# Mutating a minibinder against an anti-sigma factor antagonist

The target is the anti-sigma factor antagonist from a Gemmatimonadota bacterium.

Target sequence: MGGTGVITHRPAERTMDLNVNWSRNGEVLIARPEGRIYSSNYLDWQSALEAGIGRDDKALLVDFTQVPYLSSAGLRVLLTIAKQFTEPGRAFAICQLPRTVRKVLAASGFDRVVTVYESEAEAVAAIAGGEAADA

Starting binder sequence: DEDDVELLLAFFALDDEDDQEFFIMLLEMMYLEYKKKNDPEATRKIQKIIKKAKNPKEVFKLFFEFLAAN

Predicted structure:
């Protein structure tokens, strides 16, 4: 694992209510959680996110396309993760949130500290200058 | 505004310690953002809110007043 730079998952979703699928687009690490995030499972979700983030990953995008419900505990996880990306040269963003959650983010000022995009493509383009360097 | 407050009260339980901590964490992150932007007046206001709040509900009140003004 160290020499290849590839993160290999063993069968991580044996009997979990929540799954996180990982991919990379250029320099952007993408987490795609799947399932519902409640106060009863938010620590498992936080652990899954933290386990997938390598020390060399400078930018993280969380795509909520497959997350139909996100509680206030889930928002707290996002802040906890976002704090890990406040150093210069690091970026954290989210996209594809349910509309009701987006309204909560705006009303609470959450989107002043965590950038919210409409789509993965938009987010990757903004974070990494798009794929101009490689596309 | 009153629609935003109603939305937040439907989503957050202000007497829940975990939700109160969310707003403290958010305020701390805003401190970092305004510090990066070199906005010392906003930074000072945020620090004052954090230091003076003895009651989590009062932090919430001061926080929304800060959002409305900034």
């Amino acid at each position: 694992m160290g020499g290849t730079g590839v993160i290999t998952h063993r069968p991580a979703e044996r009997t979990m209510d929540l799954n996180v699928n990982w991919s990379r687009n250029g320099e952007v690490l993408i987490a795609r959680p799947e399932g519902r995030i409640y106060s009863s499972n938010y620590l498992d979700w936080q652990s899954a996110l933290e386990a997938g983030i390598g020390r060399d990953d400078k930018a993280l995008l969380v795509d909520f396309t497959q997350v139909p419900y996100l509680s206030s505990a889930g928002l707290r996880v996002l802040l906890t993760i976002a704090k890990q990306f406040t150093e210069p040269g690091r970026a954290f963003a989210i996209c594809q949130l349910p509309r009701t959650v987006r309204k909560v983010l705006a009303a609470s000022g959450f989107d002043r500290v965590v950038t919210v995009y409409e789509s993965e493509a938009e987010a990757v383009a903004a974070i990494a200058g798009g794929e101009a360097a490689d596309a | 505004d009153e629609d935003d407050v109603e939305l937040l009260l439907a989503f957050f339980a202000l007497d829940d310690e975990d939700d109160q901590e969310f707003f403290i964490m958010l305020l701390e992150m805003m401190y970092l953002e305004y510090k990066k932007k070199n906005d010392p007046e906003a930074t000072r206001k945020i620090q004052k809110i954090i230091k003076k709040a003895k009651n989590p509900k009062e932090v919430f009140k001061l926080f929304f007043e800060f959002l409305a003004a900034n």

None of these binders has been made or assayed, so every structure and binding effect is a prediction.

## 1. Leu7 to Ile, Phe64 to Val

In the starting binder, Leu7 on helix 1 rests against target Lys103 and Val104, while Phe64 on helix 4 has no lasting contact with the target.

The pair brings a predicted gain, and this mutant becomes the incumbent. Ile7 keeps both partners and adds target Ala107, although binder Lys36 loses its hydrogen bond to the backbone of target Thr86. Isoleucine's earlier branching may fit this patch better, but Val64 could also contribute.

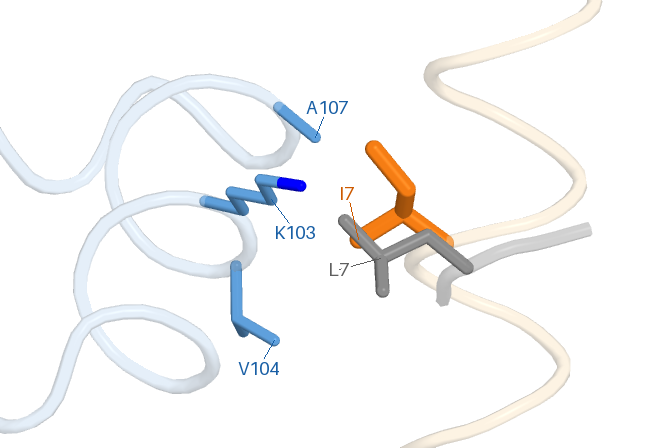
Leu7 to Ile, with the old side chain in gray, the new one in orange, and target Lys103, Val104 and Ala107 in blue. Only one of the repeated predictions is pictured each time, with dashes for its possible hydrogen bonds; a bond that most other predictions lack is treated as absent in the text.

## 2. Asp4 to Tyr, Phe11 to Ile

Both positions lie on binder helix 1, where Asp4 touches target Ala107 and Phe11 spreads across Ser71, Ser72, Leu75 and Val104.

Predicted affinity is far lower than the incumbent's. Tyr4 still meets target Ala107, but Ile11 holds only Val104. A compact side chain probably cannot cover the ring's footprint, though the tyrosine may share the blame.

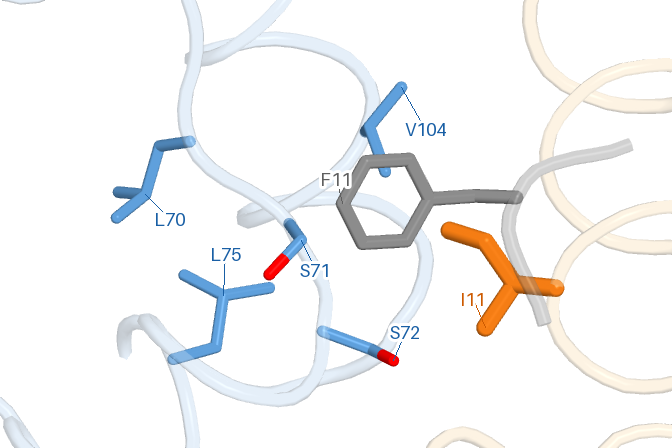
Phe11 to Ile beside target Ser71, Ser72, Leu75 and Val104.

## 3. Asp4 to Asn, Asp18 to Glu, Met29 to Asn

Binder Asp4 sits against target Ala107. On helix 2, Asp18 forms a salt bridge with target Arg76, and Met29 lies among target Leu79, Ala82, Lys83 and Val113.

The modelled interface deteriorates sharply, and the binder docks differently. Glu18 retains the bridge, but Asn4 now hydrogen-bonds to target Thr100 and Asn29 meets target Ser108. Taking methionine out of a largely nonpolar patch may remove an anchor.

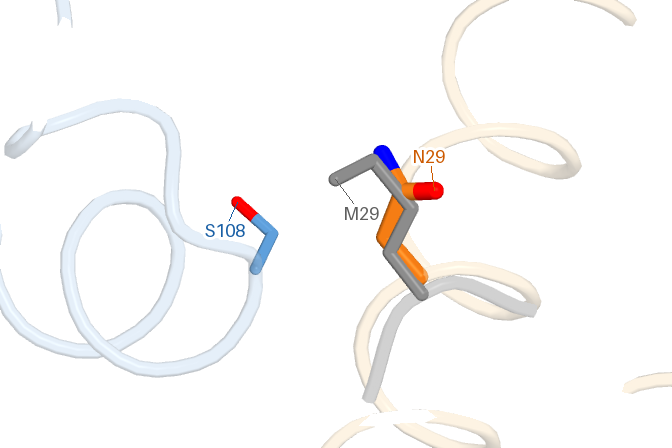
Met29 to Asn near target Ser108, with the old binder superimposed on the new pose.

## 4. Glu33 to Ile, Ala53 to Gly, Leu67 to Val

Binder Glu33, on helix 2, only grazes target Arg112 and Val113, and loop residue Ala53 has no stable target contact. Leu67 on helix 4 touches target Ser108 and makes a backbone hydrogen bond to Arg112.

This mutant is predicted to bind better, so all three mutations join the incumbent. Ile33 and Val67 repeat their predecessors' contacts, and Gly53 adds none. Target Val113 trades binder Met30 for Leu26, and binder Tyr34 loses a hydrogen bond to target Arg112. These changes do not clearly explain the gain.

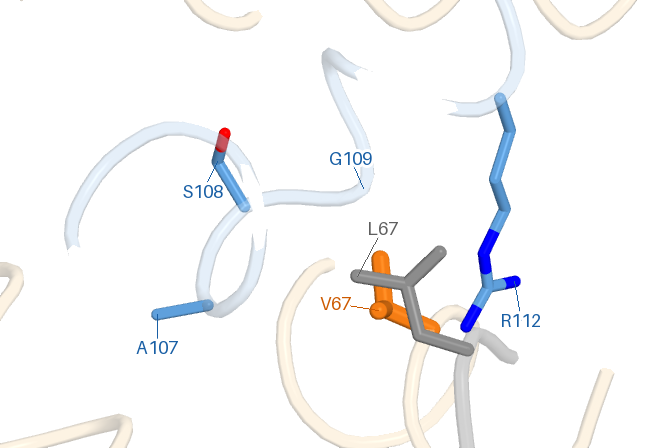
Leu67 to Val with target Ala107, Ser108, Gly109 and Arg112.

## 5. Asp4 to Tyr, Ile50 to Phe

Aromatic rings replace binder Asp4, next to target Ala107, and Ile50, a helix 3 residue with no regular target partner.

The result is a large predicted loss. Tyr4 stays on target Ala107 and Phe50 stays out of the interface, so the contacts offer no explanation. One possibility is that Phe50 disturbs the binder's own packing.

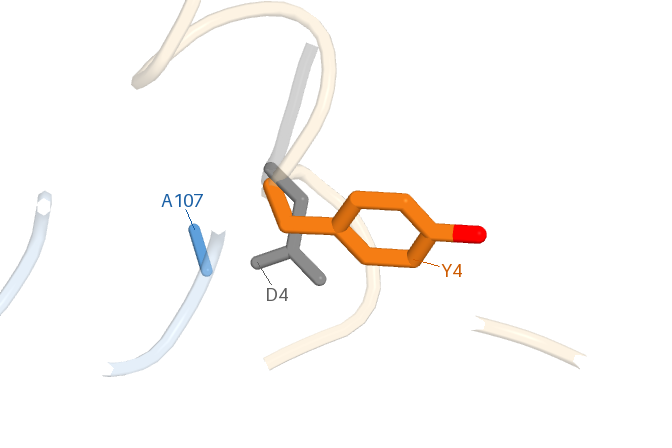
Asp4 to Tyr next to target Ala107.

## 6. Asp4 to Tyr, Met30 to Ala

The same change beside target Ala107 now accompanies a shortening of binder Met30, which reaches from helix 2 to target Gly109.

Predicted binding is much weaker, and the binder cannot be placed reliably. Alanine may leave a gap, but there are no trustworthy contacts to check that against.

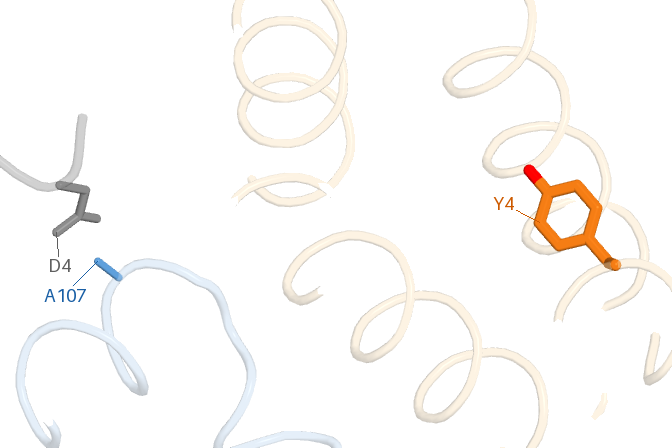
Asp4 to Tyr near target Ala107, with the mutant overlaid on the incumbent's pose.

## 7. Asp4 to Tyr, Phe11 to Asn

Binder Asp4 again becomes tyrosine at target Ala107, while a small amide replaces the ring covering target Ser71, Ser72, Leu75 and Val104.

The mutant is predicted to bind worse. Tyr4 keeps its neighbor, Asn11 retains only target Val104, and binder Phe12 leaves target Ser72. As with isoleucine, reduced coverage at position 11 is a likely cost. The loss is milder than in the earlier Tyr4 mutants, suggesting that tyrosine alone does not account for those.

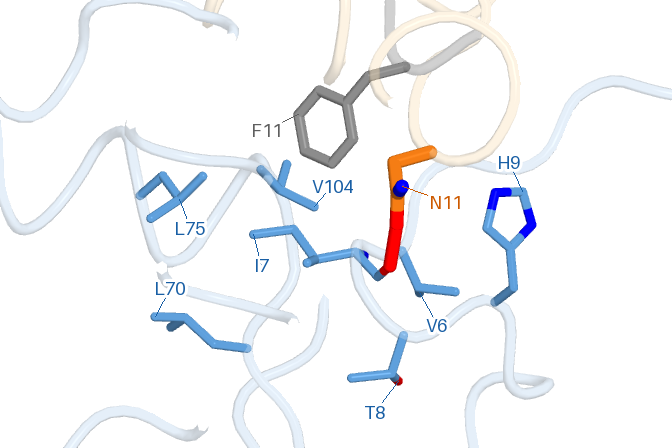
Phe11 to Asn among target residues including Leu70, Leu75 and Val104.

## 8. Leu8 to Val, Phe11 to Asn, Met25 to Thr

Three binder side chains shrink. Leu8 on helix 1 contacts target Ala107 and Ser108, Phe11 covers the patch around target Leu75, and Met25 on helix 2 lies along target Arg76 and Leu79.

Predicted affinity is lower. Val8 and Thr25 preserve those partners, whereas Asn11 again reaches only target Val104. That points to the missing ring, without isolating it.

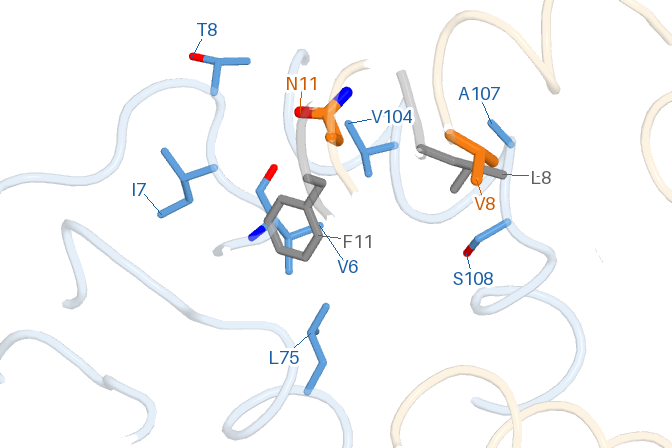
Phe11 to Asn and Leu8 to Val with target Leu75, Val104, Ala107 and Ser108.

## 9. Glu21 to Ile, Phe22 to His

On binder helix 2, Glu21 merely brushes target Arg76, while Phe22 nestles among target Leu75, Arg76, Leu79 and Phe110.

A steep predicted loss follows, with no dependable model of the complex. Histidine is smaller and more polar than phenylalanine and plausibly suits this greasy site poorly, though Ile21 may matter too.

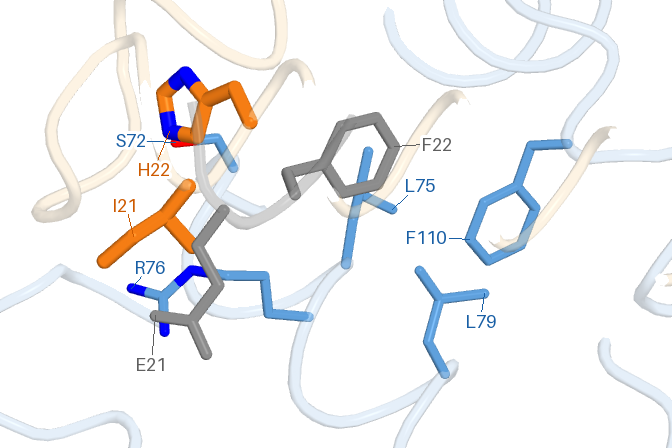
Phe22 to His and Glu21 to Ile, overlaid on the incumbent's pose, with target Leu75, Arg76, Leu79 and Phe110.

## 10. Asp4 to Gln, Asp18 to Glu, Met30 to Lys

In the incumbent, these three residues meet target Ala107, Arg76 and Gly109, respectively.

This combination is predicted to bind far worse, and its position on the target is uncertain. Lys30 could bring an unwelcome positive charge near target Arg112, but that remains conjecture.

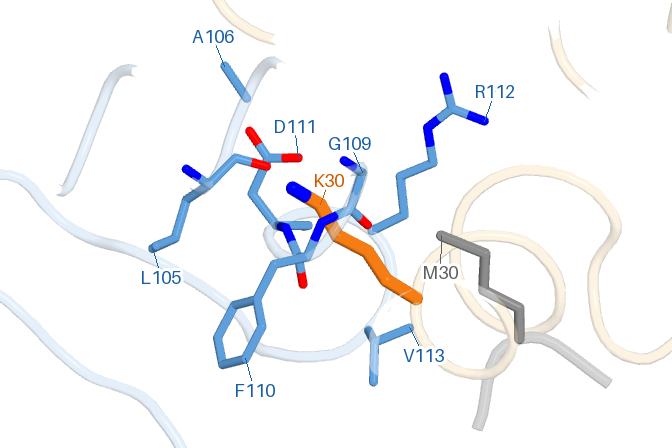
Met30 to Lys, placed in the incumbent's pose, near target Gly109, Phe110, Arg112 and Val113.

## 11. Leu8 to Ile, Phe11 to Asn, Asp18 to Lys

Binder Leu8 touches target Ala107 and Ser108, Phe11 spans the target's Leu75 patch, and Asp18 pairs with the charge of target Arg76.

The modelled interface deteriorates badly. Ile8 keeps its partners, but Asn11 holds only target Val104. Lys18 hydrogen-bonds to target Tyr42 and still contacts Arg76, without the salt bridge. The charge reversal probably compounds the loss of the ring.

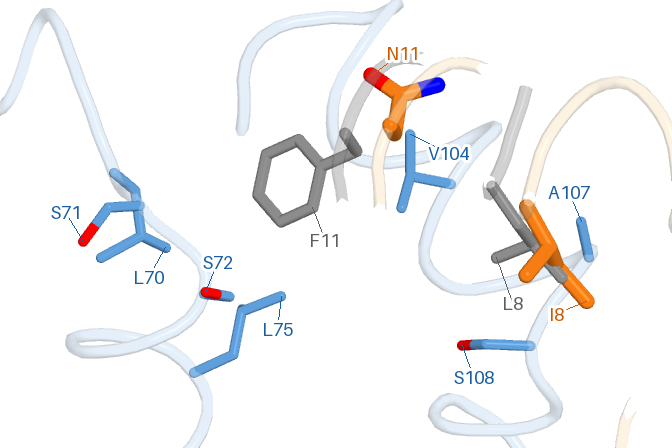
Phe11 to Asn and Leu8 to Ile facing target Ser72, Leu75, Val104, Ala107 and Ser108.

## 12. Ile7 to Leu, Asp19 to Thr

Binder Ile7, which contacts target Lys103, Val104 and Ala107, reverts to leucine. Asp19 on helix 2 hydrogen-bonds to target Ser72.

Predicted binding is far weaker. Leu7 gives up target Ala107, and Thr19 only skims target Ser72. This fits the idea that isoleucine suits position 7, although the lost hydrogen bond could matter as much.

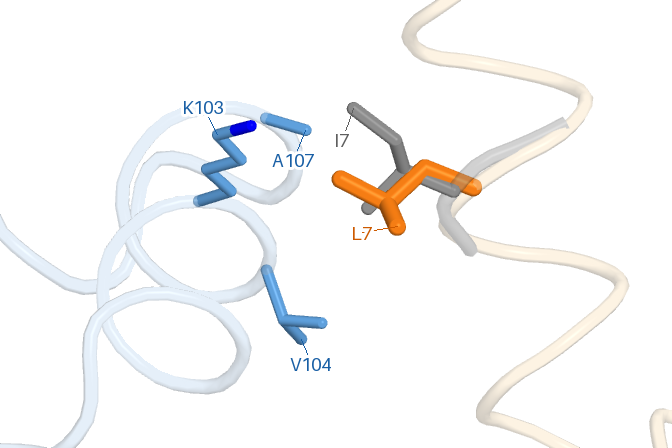
Ile7 to Leu against target Lys103, Val104 and Ala107.

## 13. Ile7 to Gln, Asp18 to Glu, Met30 to Leu

Binder Ile7 sits on target Lys103, Val104 and Ala107, Asp18 bridges to target Arg76, and Met30 touches target Gly109.

Together they cause a large predicted loss. Gln7 keeps only target Lys103, and Leu30 moves to target Arg112 and Val113. Glu18 turns to hydrogen-bond with target Ser39, leaving Arg76 to binder Glu21. Thinner nonpolar packing and the rearranged salt bridge are both plausible causes.

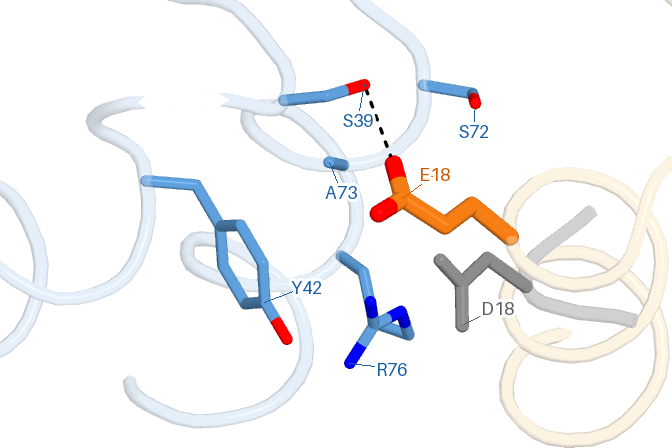
Asp18 to Glu with target Ser39, Tyr42, Ser72 and Arg76.

## 14. Glu28 to Gln, Met29 to Asp, Met30 to Ala

Along binder helix 2, Glu28 lightly touches target Lys83, Met29 contacts target Ala82, Lys83 and Val113, and Met30 meets target Gly109.

Predicted affinity is much lower, and the binder shifts. Asp29 gains a salt bridge to target Lys83 and a hydrogen bond to Thr80. Binder Gln28 disengages, Ala30 meets target Phe110, and Phe22 slides off target Leu75 and Arg76. The new polar bonds apparently cannot replace the original packing.

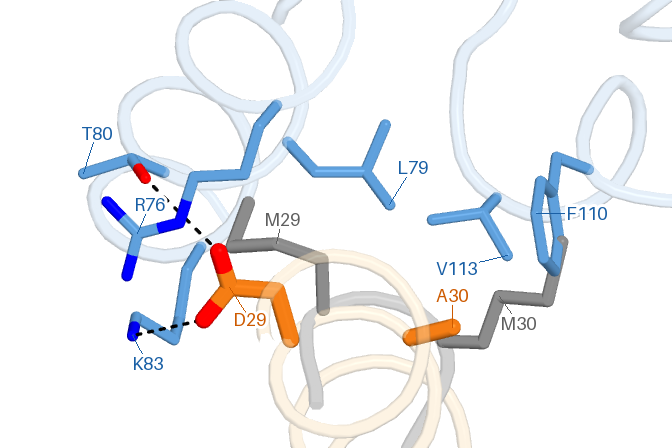
Met29 to Asp and Met30 to Ala near target Thr80, Lys83 and Phe110, with the old binder aligned to the new pose.

## 15. Asp18 to Tyr, Phe63 to His

Binder Asp18 holds target Arg76 through packing, a salt bridge and a backbone hydrogen bond. Phe63 on helix 4 leans on target Ser108.

The mutant is predicted to bind much worse. His63 adds a hydrogen bond to the target's Ser108 backbone, but Tyr18 finds no stable partner, and binder Asp19 takes over Arg76. Binder Ile7, Phe12 and Val67 also lose packing, so the cost may be spread across the interface.

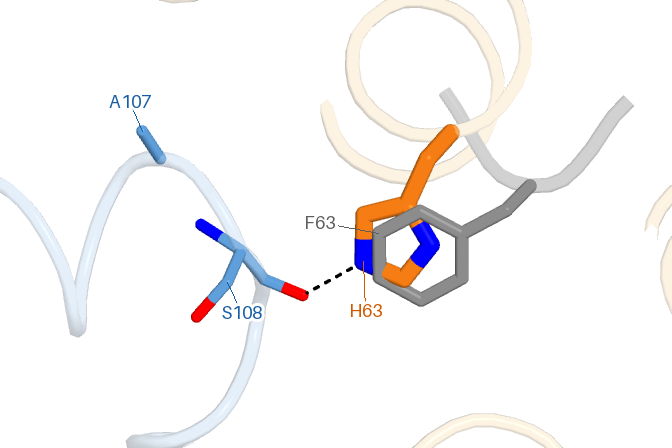
Phe63 to His beside target Ala107 and Ser108.

## 16. Leu8 to Lys, Met25 to Asp

Charges replace binder Leu8, on target Ala107 and Ser108, and binder Met25, on target Arg76 and Leu79.

The modelled interface deteriorates severely as the binder moves. Asp25 forms a salt bridge with target Arg76 but loses Leu79. Lys8 has no lasting contact, and binder Asp4 and Ile7 shed contacts too. Lysine may be too costly to bury here, loosening helix 1. The incumbent stays.

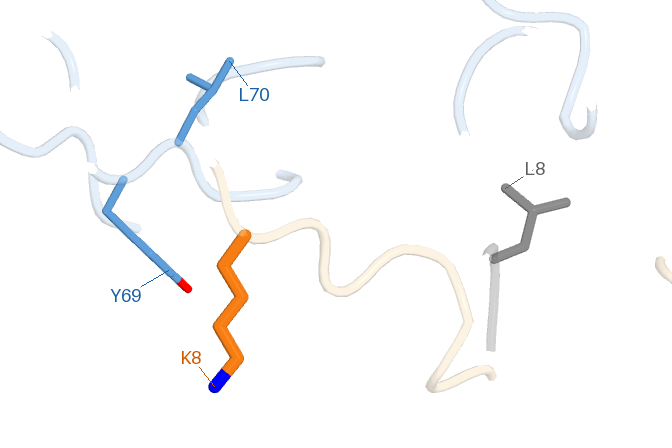
Leu8 to Lys with target Tyr69 and Leu70, the old binder superimposed on the new pose.

## What this target wants

The best design is mutant 4, which carries Leu7 to Ile, Glu33 to Ile, Ala53 to Gly, Phe64 to Val and Leu67 to Val. It is predicted to bind far better than the starting binder.

Final sequence: DEDDVEILLAFFALDDEDDQEFFIMLLEMMYLIYKKKNDPEATRKIQKIIKKGKNPKEVFKLFVEFVAAN

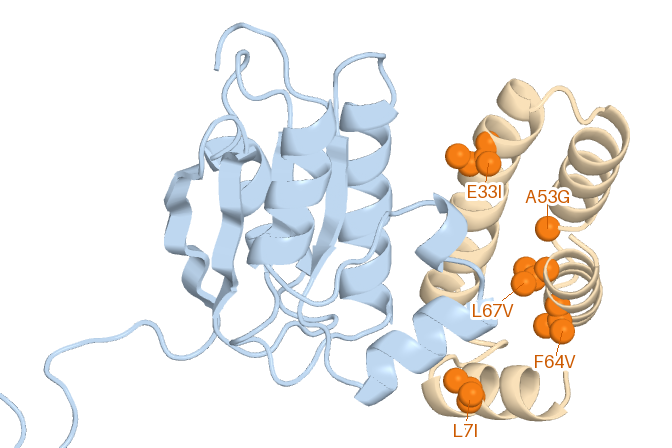
The final complex, with the target in pale blue, the binder in pale orange and side chains changed from the start as orange spheres.

Every mutant combines mutations, so preferences at single positions are inferences. The predictions favor a broad nonpolar face built around two rings: binder Phe11 over target Leu75 and Val104, and binder Phe22 against target Leu75, Leu79 and Phe110. They favor aliphatic Ile7 and Leu8 near target Ala107, and retaining Met25, Leu26, Met29 and Met30 along binder helix 2. Binder Phe63 and Val67 add packing at target Ser108.

For polar contacts, the predictions favor short acidic side chains, with binder Asp18 at target Arg76 and binder Asp19 at target Ser72. Binder Asp4 also stays, since every mutant replacing it shows a predicted loss.

The predictions argue against replacing either ring with something smaller, lengthening or reversing the charge of Asp18, and putting polar residues on the nonpolar face, even where they create a new salt bridge.